# Side chain by side chain: a minibinder for a RelE/ParE toxin

The target is a type II toxin-antitoxin system RelE/ParE family toxin from Parabacteroides.

Target sequence: MDGQLSRKKVIGSPIYEESLERIFVEGIERFGIFQARKYLEHILNTVEKLENDYPYYPECRHLATKSRMYRNIILDSHLIIYRITEERIEVLDIVHSASSMRKIKQARNIHIE

Starting binder: MHEEDKSRKERFQRAARLFMRLIRRLRRFERDGGSDDDEEEYRFLVELAGEVQEKIREFRRERRRRRQ

Modelled complex:
Amino acid sequence: MDGQLSRKKVIGSPIYEESLERIFVEGIERFGIFQARKYLEHILNTVEKLENDYPYYPECRHLATKSRMYRNIILDSHLIIYRITEERIEVLDIVHSASSMRKIKQARNIHIE
Amino acid sequence: MHEEDKSRKERFQRAARLFMRLIRRLRRFERDGGSDDDEEEYRFLVELAGEVQEKIREFRRERRRRRQ
């Protein structure tokens, strides 16, 4: 049982990186640098902790699979979408929490080498 | 406008992206437990991030300045 909770490396997709930059820039414009930095660091901390926390977030309902590999993290205004593979945790995208089902489903098409 | 406004917006966006890269780099130093022997680089990055953050604050203040 304990071996199923082993640490896994976390890697972000290029799409996630681009989305994160856009969120940060927009956050500065809307709320100022201090609030935007605080939110950025919250996202980065959350993603870093996935090395250990990946089993505990709920399955992404729009991407149901037999293995329940697609998960999401609900933040204040955004969803972080990731998938659990045998070798690693892959952070696919971060999207606005009001995003359409179609946009969320597109995350499964994201490829990470 | 538009040329001055575009130039100011572009500088703002570059500063914001630079700041984000600096924060990520600093977090890598901190995550590695301080075992990196390059203390001078770490301190330089901390100072630079602070300067860029203040520059970003100035951009916002100048856009909203009522008097000064």

Every structure and change in binding described here is computed, not measured.

## Along the binder's two helices

Problem: Would the I23A, R60I variant bind less well than the template, our best design so far?

Solution: Yes, far less well, by prediction. Binder Ile23 only grazes the target, while Arg60 hydrogen-bonds to the backbone of target Ile28. The variant has no reliable pose, so the cause stays unclear.

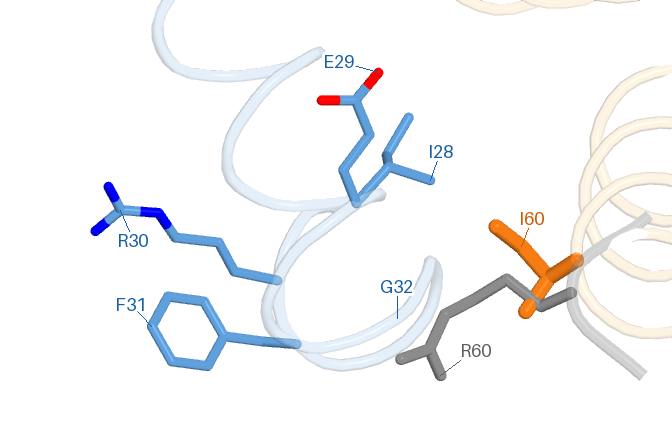
R60I near target Ile28 and Gly32, with the old side chain gray, the new one orange and target residues blue. Dashes in these pictures mark polar contacts in a single prediction; the text goes by what most predictions agree on, which may be fewer bonds.

Problem: After F44R, does the binder hold the target more or less avidly?

Solution: More avidly, the prediction suggests, and this becomes the template. Neither side chain, on the binder's second helix, makes steady contact with the target, so contacts don't explain the gain.

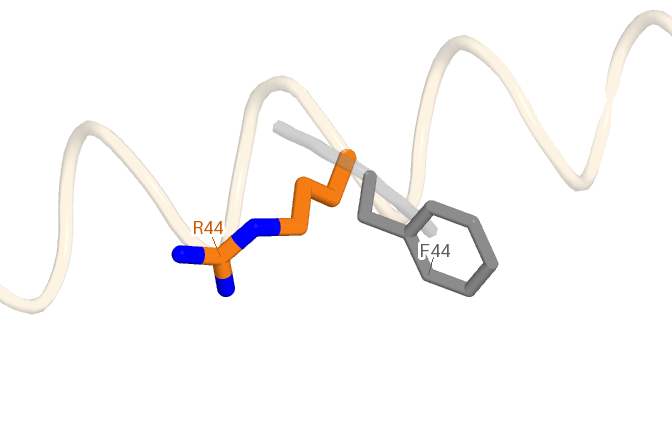
F44R, with no target residue close enough to draw.

Problem: Would the R27H, R60Y variant outcompete the template?

Solution: No, it is predicted to lose. On the first helix, His27 trades arginine's salt bridge to target Glu48 for a hydrogen bond. Tyr60 gives up hydrogen bonds to the backbone of target Ile28 and Glu29. Either loss could matter.

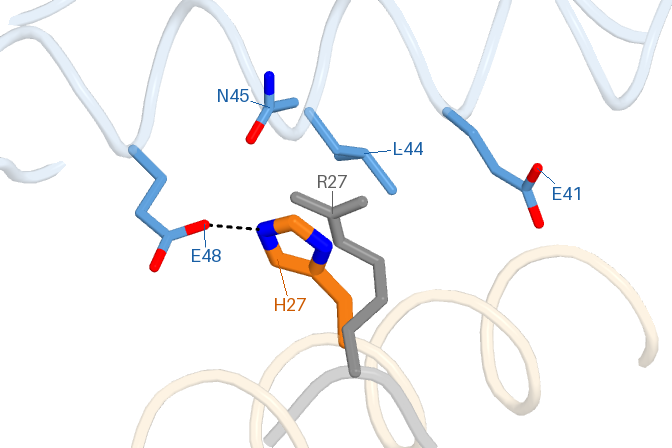
R27H near target Glu41, Leu44, Asn45 and Glu48.

Problem: Suppose we swap in M20A and R60L. Is that an upgrade?

Solution: Yes, a predicted upgrade, and the new template. Met20 packs against target Leu20, Glu21, Phe24 and Leu40; Ala20 keeps only Phe24. Leu60 drops the backbone hydrogen bonds but still rests on target Ile28. New salt bridges, from binder Lys9 to target Glu29 and binder Arg21 to target Glu21, may compensate, though neither substitution can take sole credit.

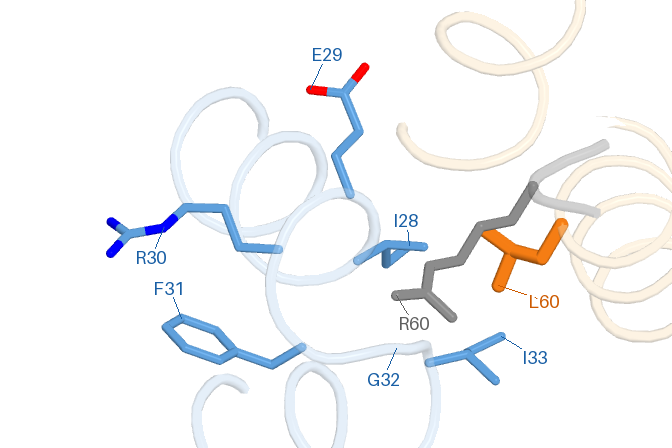
R60L beside the target's Ile28 to Ile33 stretch.

## Around target Phe24 and Ile28

Problem: If we introduce A16I, should we expect improvement?

Solution: No, expect a steep decline, so we keep the template. Binder Ala16 sits against target Phe24, and with isoleucine no dependable pose emerges. There is probably too little room for a branched side chain.

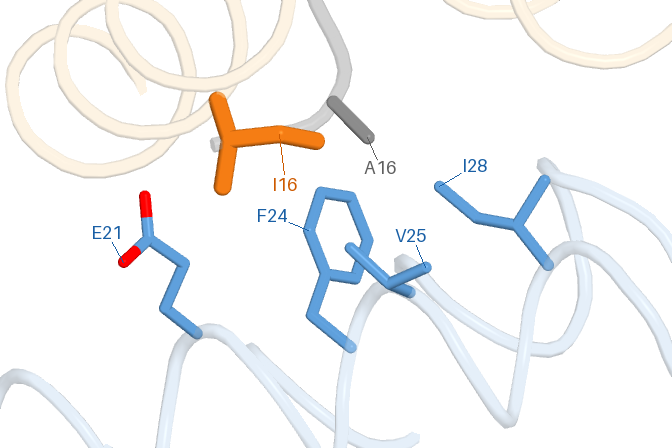
A16I near target Glu21, Phe24, Val25 and Ile28.

Problem: Would the F12Y, F19Y variant bind less well than the template?

Solution: Yes, predicted binding falls sharply. Both rings keep their packing and add hydrogen bonds, Tyr12 to the backbone of target Val25 and Tyr19 to target Arg37. But binder Ala16 loses target Phe24. Perhaps the hydroxyls cost more to bury than they repay.

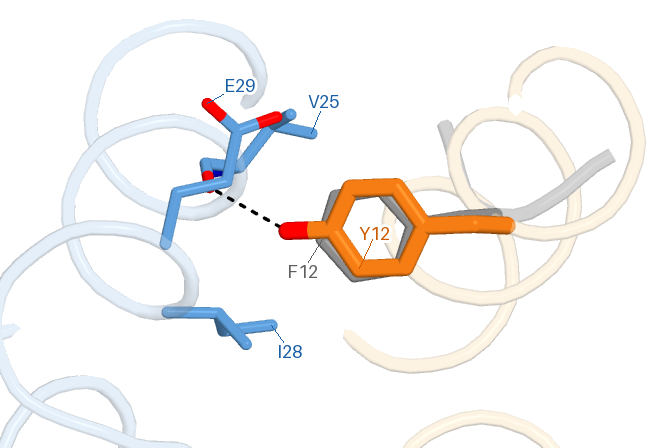
F12Y near target Val25, Ile28 and Glu29.

## The acidic residues and their neighbors

Problem: After R24L, is binding more or less avid?

Solution: Much less avid, by prediction. Binder Arg24 forms salt bridges with target Glu17 and Glu21 while leaning on target Leu44. Leucine keeps only Leu44, and salt bridges from binder Lys9 and Arg17 vanish too. This acidic spot seems to need a polar partner.

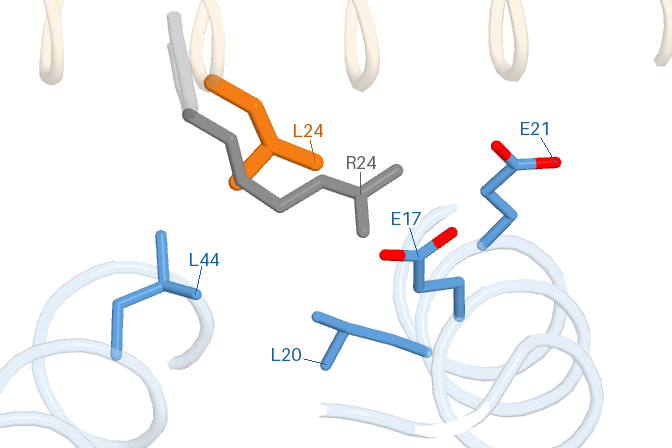
R24L near target Glu17, Glu21 and Leu44.

Problem: Would the F12V, Q13L variant outcompete the template?

Solution: No, it is predicted to lose badly, and it finds no trustworthy pose. Binder Phe12 covers target Val25, Ile28 and Glu29, whereas Gln13 hardly reaches the surface. Losing the ring is the likelier cause, though it isn't tested alone.

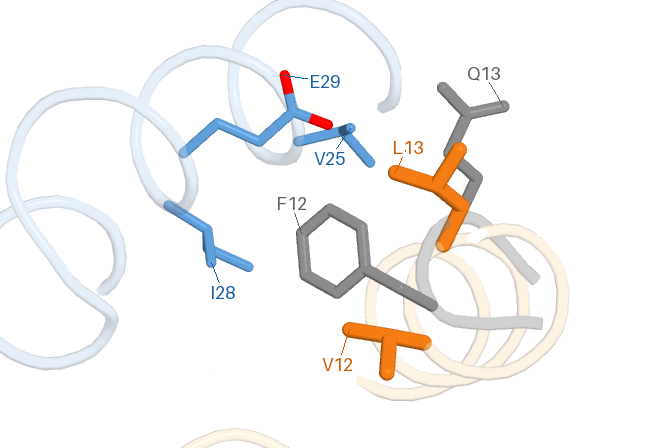
F12V and Q13L near target Val25, Ile28 and Glu29.

Problem: Suppose we swap in R21K and R57I. Is that an upgrade?

Solution: No, the prediction is more of a wash, and the template stays. Lys21 preserves the salt bridge to target Glu21, so either positive side chain may serve. Ile57 packs on target Ile33, which arginine only brushes, without evident benefit.

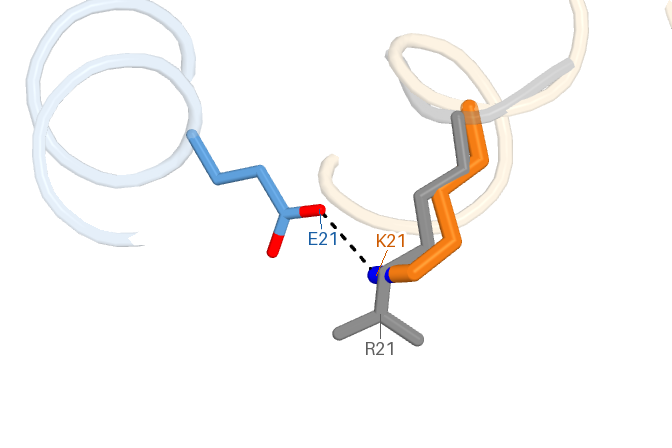
R21K beside target Glu21.

Problem: If we introduce R24Q and R63M, should we expect improvement?

Solution: No, expect a large decline. Gln24, like leucine, keeps target Leu44 but loses both glutamates, suggesting that polarity without reach or charge is insufficient. Met63 also forfeits arginine's hydrogen bond to the backbone of target Glu29, which may contribute.

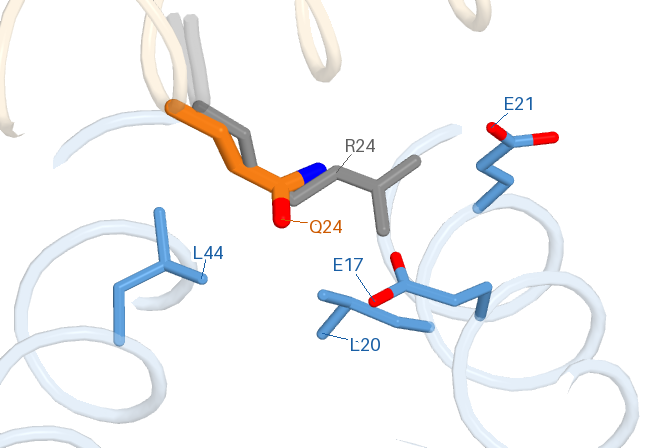
R24Q near target Glu17, Glu21 and Leu44.

## The middle of the interface

Problem: Would the F19L, Q53N variant bind less well than the template?

Solution: No, it is predicted to bind better, and becomes the template. Leu19 keeps target Phe24 but lets go of Ile33 and Arg37. On the second helix, Asn53 exchanges packing on target Ile33 for a hydrogen bond to Arg37. Binder Ile23 now packs on that arginine too, and binder Arg27 gains a salt bridge to target Glu41. The smaller pair may let the helices settle more snugly.

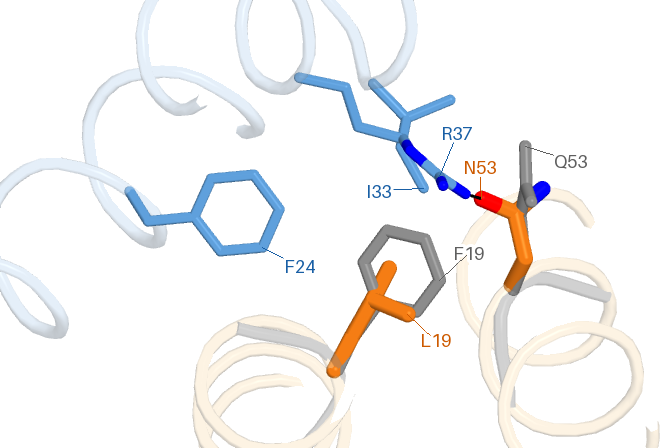
F19L and Q53N near target Phe24, Ile33 and Arg37.

Problem: After A20F and R24Y, is binding more or less avid?

Solution: Apparently neither; predicted binding looks unchanged, so we keep the template. Phe20 reaches beyond target Phe24 to Leu20, Glu21 and Leu40. Tyr24 replaces the salt bridge to target Glu17 with a hydrogen bond, retaining a partner that leucine and glutamine lose. Binder Arg17 sheds its salt bridges, so gains and losses may cancel.

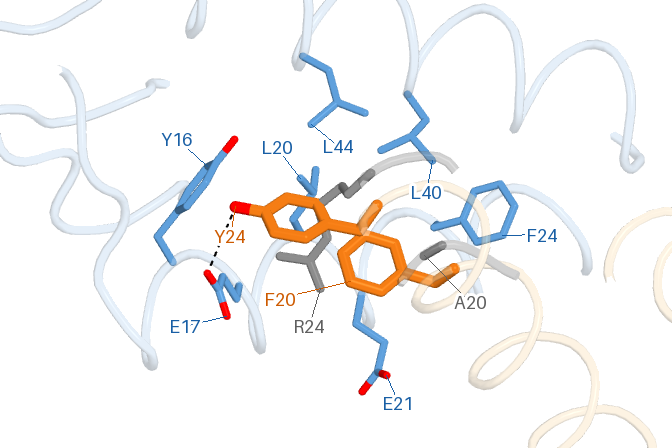
A20F and R24Y near target Glu17, Leu20, Phe24 and Leu40.

Problem: Would the L19M, R31Y variant outcompete the template?

Solution: No, it is expected to lose. Met19 touches target Phe24 as leucine does. Tyr31 still packs on target Glu48 but cannot form arginine's salt bridge, and binder Asn53 loses its bond to target Arg37. Those polar losses plausibly explain the drop.

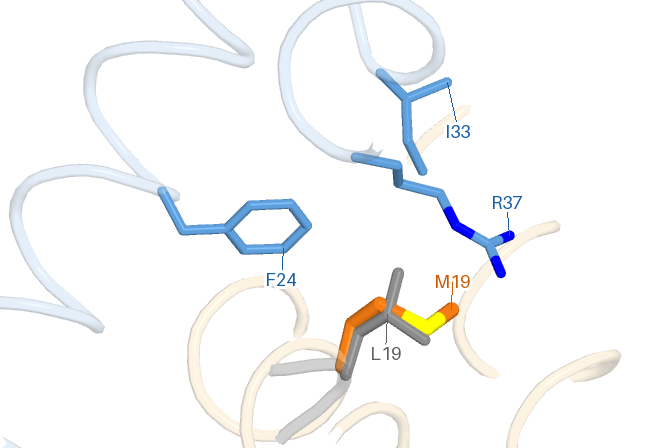
L19M near target Phe24, Ile33 and Arg37.

Problem: Suppose we swap in A20P. Is that an upgrade?

Solution: No, a predicted downgrade. Pro20 keeps target Phe24 and adds Leu40, but binder Ile23 loses target Arg37 and Leu40. Proline cannot donate a backbone hydrogen bond, so it probably distorts the first helix.

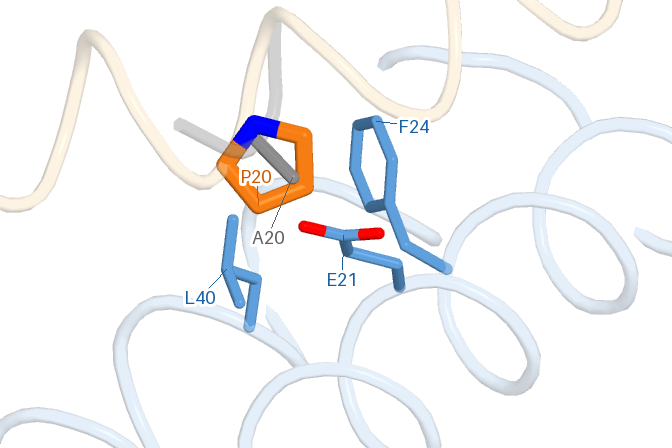
A20P near target Glu21, Phe24 and Leu40.

## The flanks, at target Ile33 and Glu48

Problem: If we introduce I56Q and R57P, should we expect improvement?

Solution: No, expect a severe decline, with no credible pose. Binder Ile56 packs against target Ile28 and Ile33, a greasy patch ill suited to glutamine. Arg57 makes little contact, but proline there could kink the second helix. Either might be responsible.

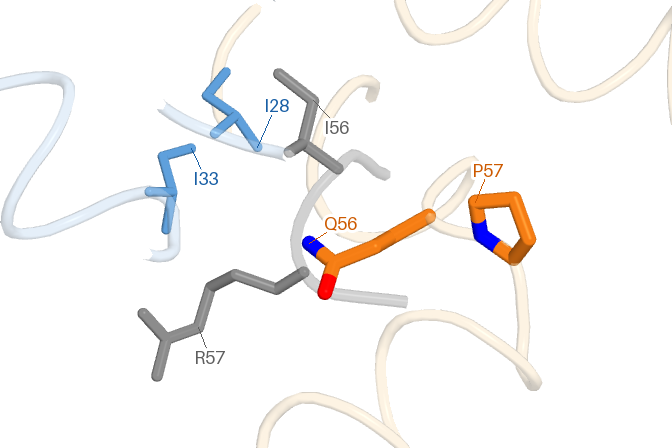
I56Q and R57P near target Ile28 and Ile33, with the variant laid onto the earlier design's pose.

Problem: Would the A20M, R27H variant bind less well than the template?

Solution: Yes, less well, by prediction. Met20 adds packing on target Leu20 and Glu21. His27 still touches target Leu44 and Asn45 and hydrogen-bonds to Glu48, but the salt bridges to Glu41 and Glu48 disappear. Both His27 variants decline, which points toward the lost charge without isolating it.

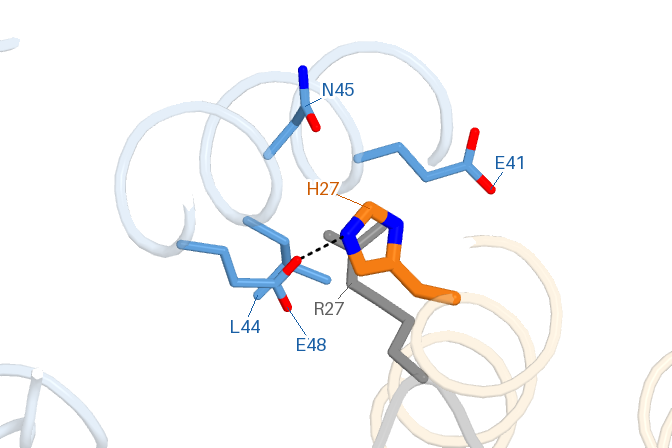
R27H near target Glu41, Leu44, Asn45 and Glu48.

## What this target wants

The best design carries F44R, M20A, R60L, F19L and Q53N, and is predicted to bind far better than the starting one.

Final binder: MHEEDKSRKERFQRAARLLARLIRRLRRFERDGGSDDDEEEYRRLVELAGEVNEKIREFLRERRRRRQ

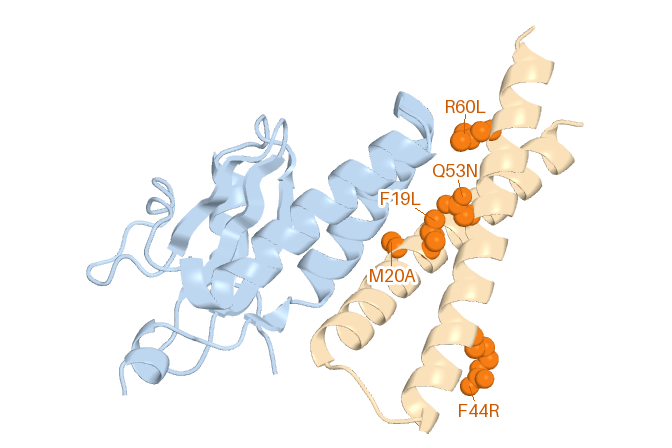
The final complex, with the target pale blue, the binder pale orange and side chains that differ from the start as orange spheres.

The predictions favor a nonpolar center: binder Phe12, Ile56 and Leu60 around target Ile28, and Leu19 and Ala20 against target Phe24. Binder position 16 seems to need a small side chain, while extra bulk at 20 shows no clear benefit. Binder Ile23 and Asn53 meet target Arg37 through packing and a hydrogen bond, respectively.

Around that center, they favor long, positive side chains facing the target's glutamates: Arg24 for Glu17, Arg27 for Glu41 and Glu48, Arg31 for Glu48, and arginine or lysine at 21 for Glu21. Binder Lys9, Arg17 and Arg63 add further polar links. Arginine also beats phenylalanine at binder position 44, away from the interface.

The predictions discourage helical prolines, crowding at 16, losing the Glu17 contact and, less certainly, adding polar groups to the nonpolar center. More contacts alone do not guarantee better predicted binding.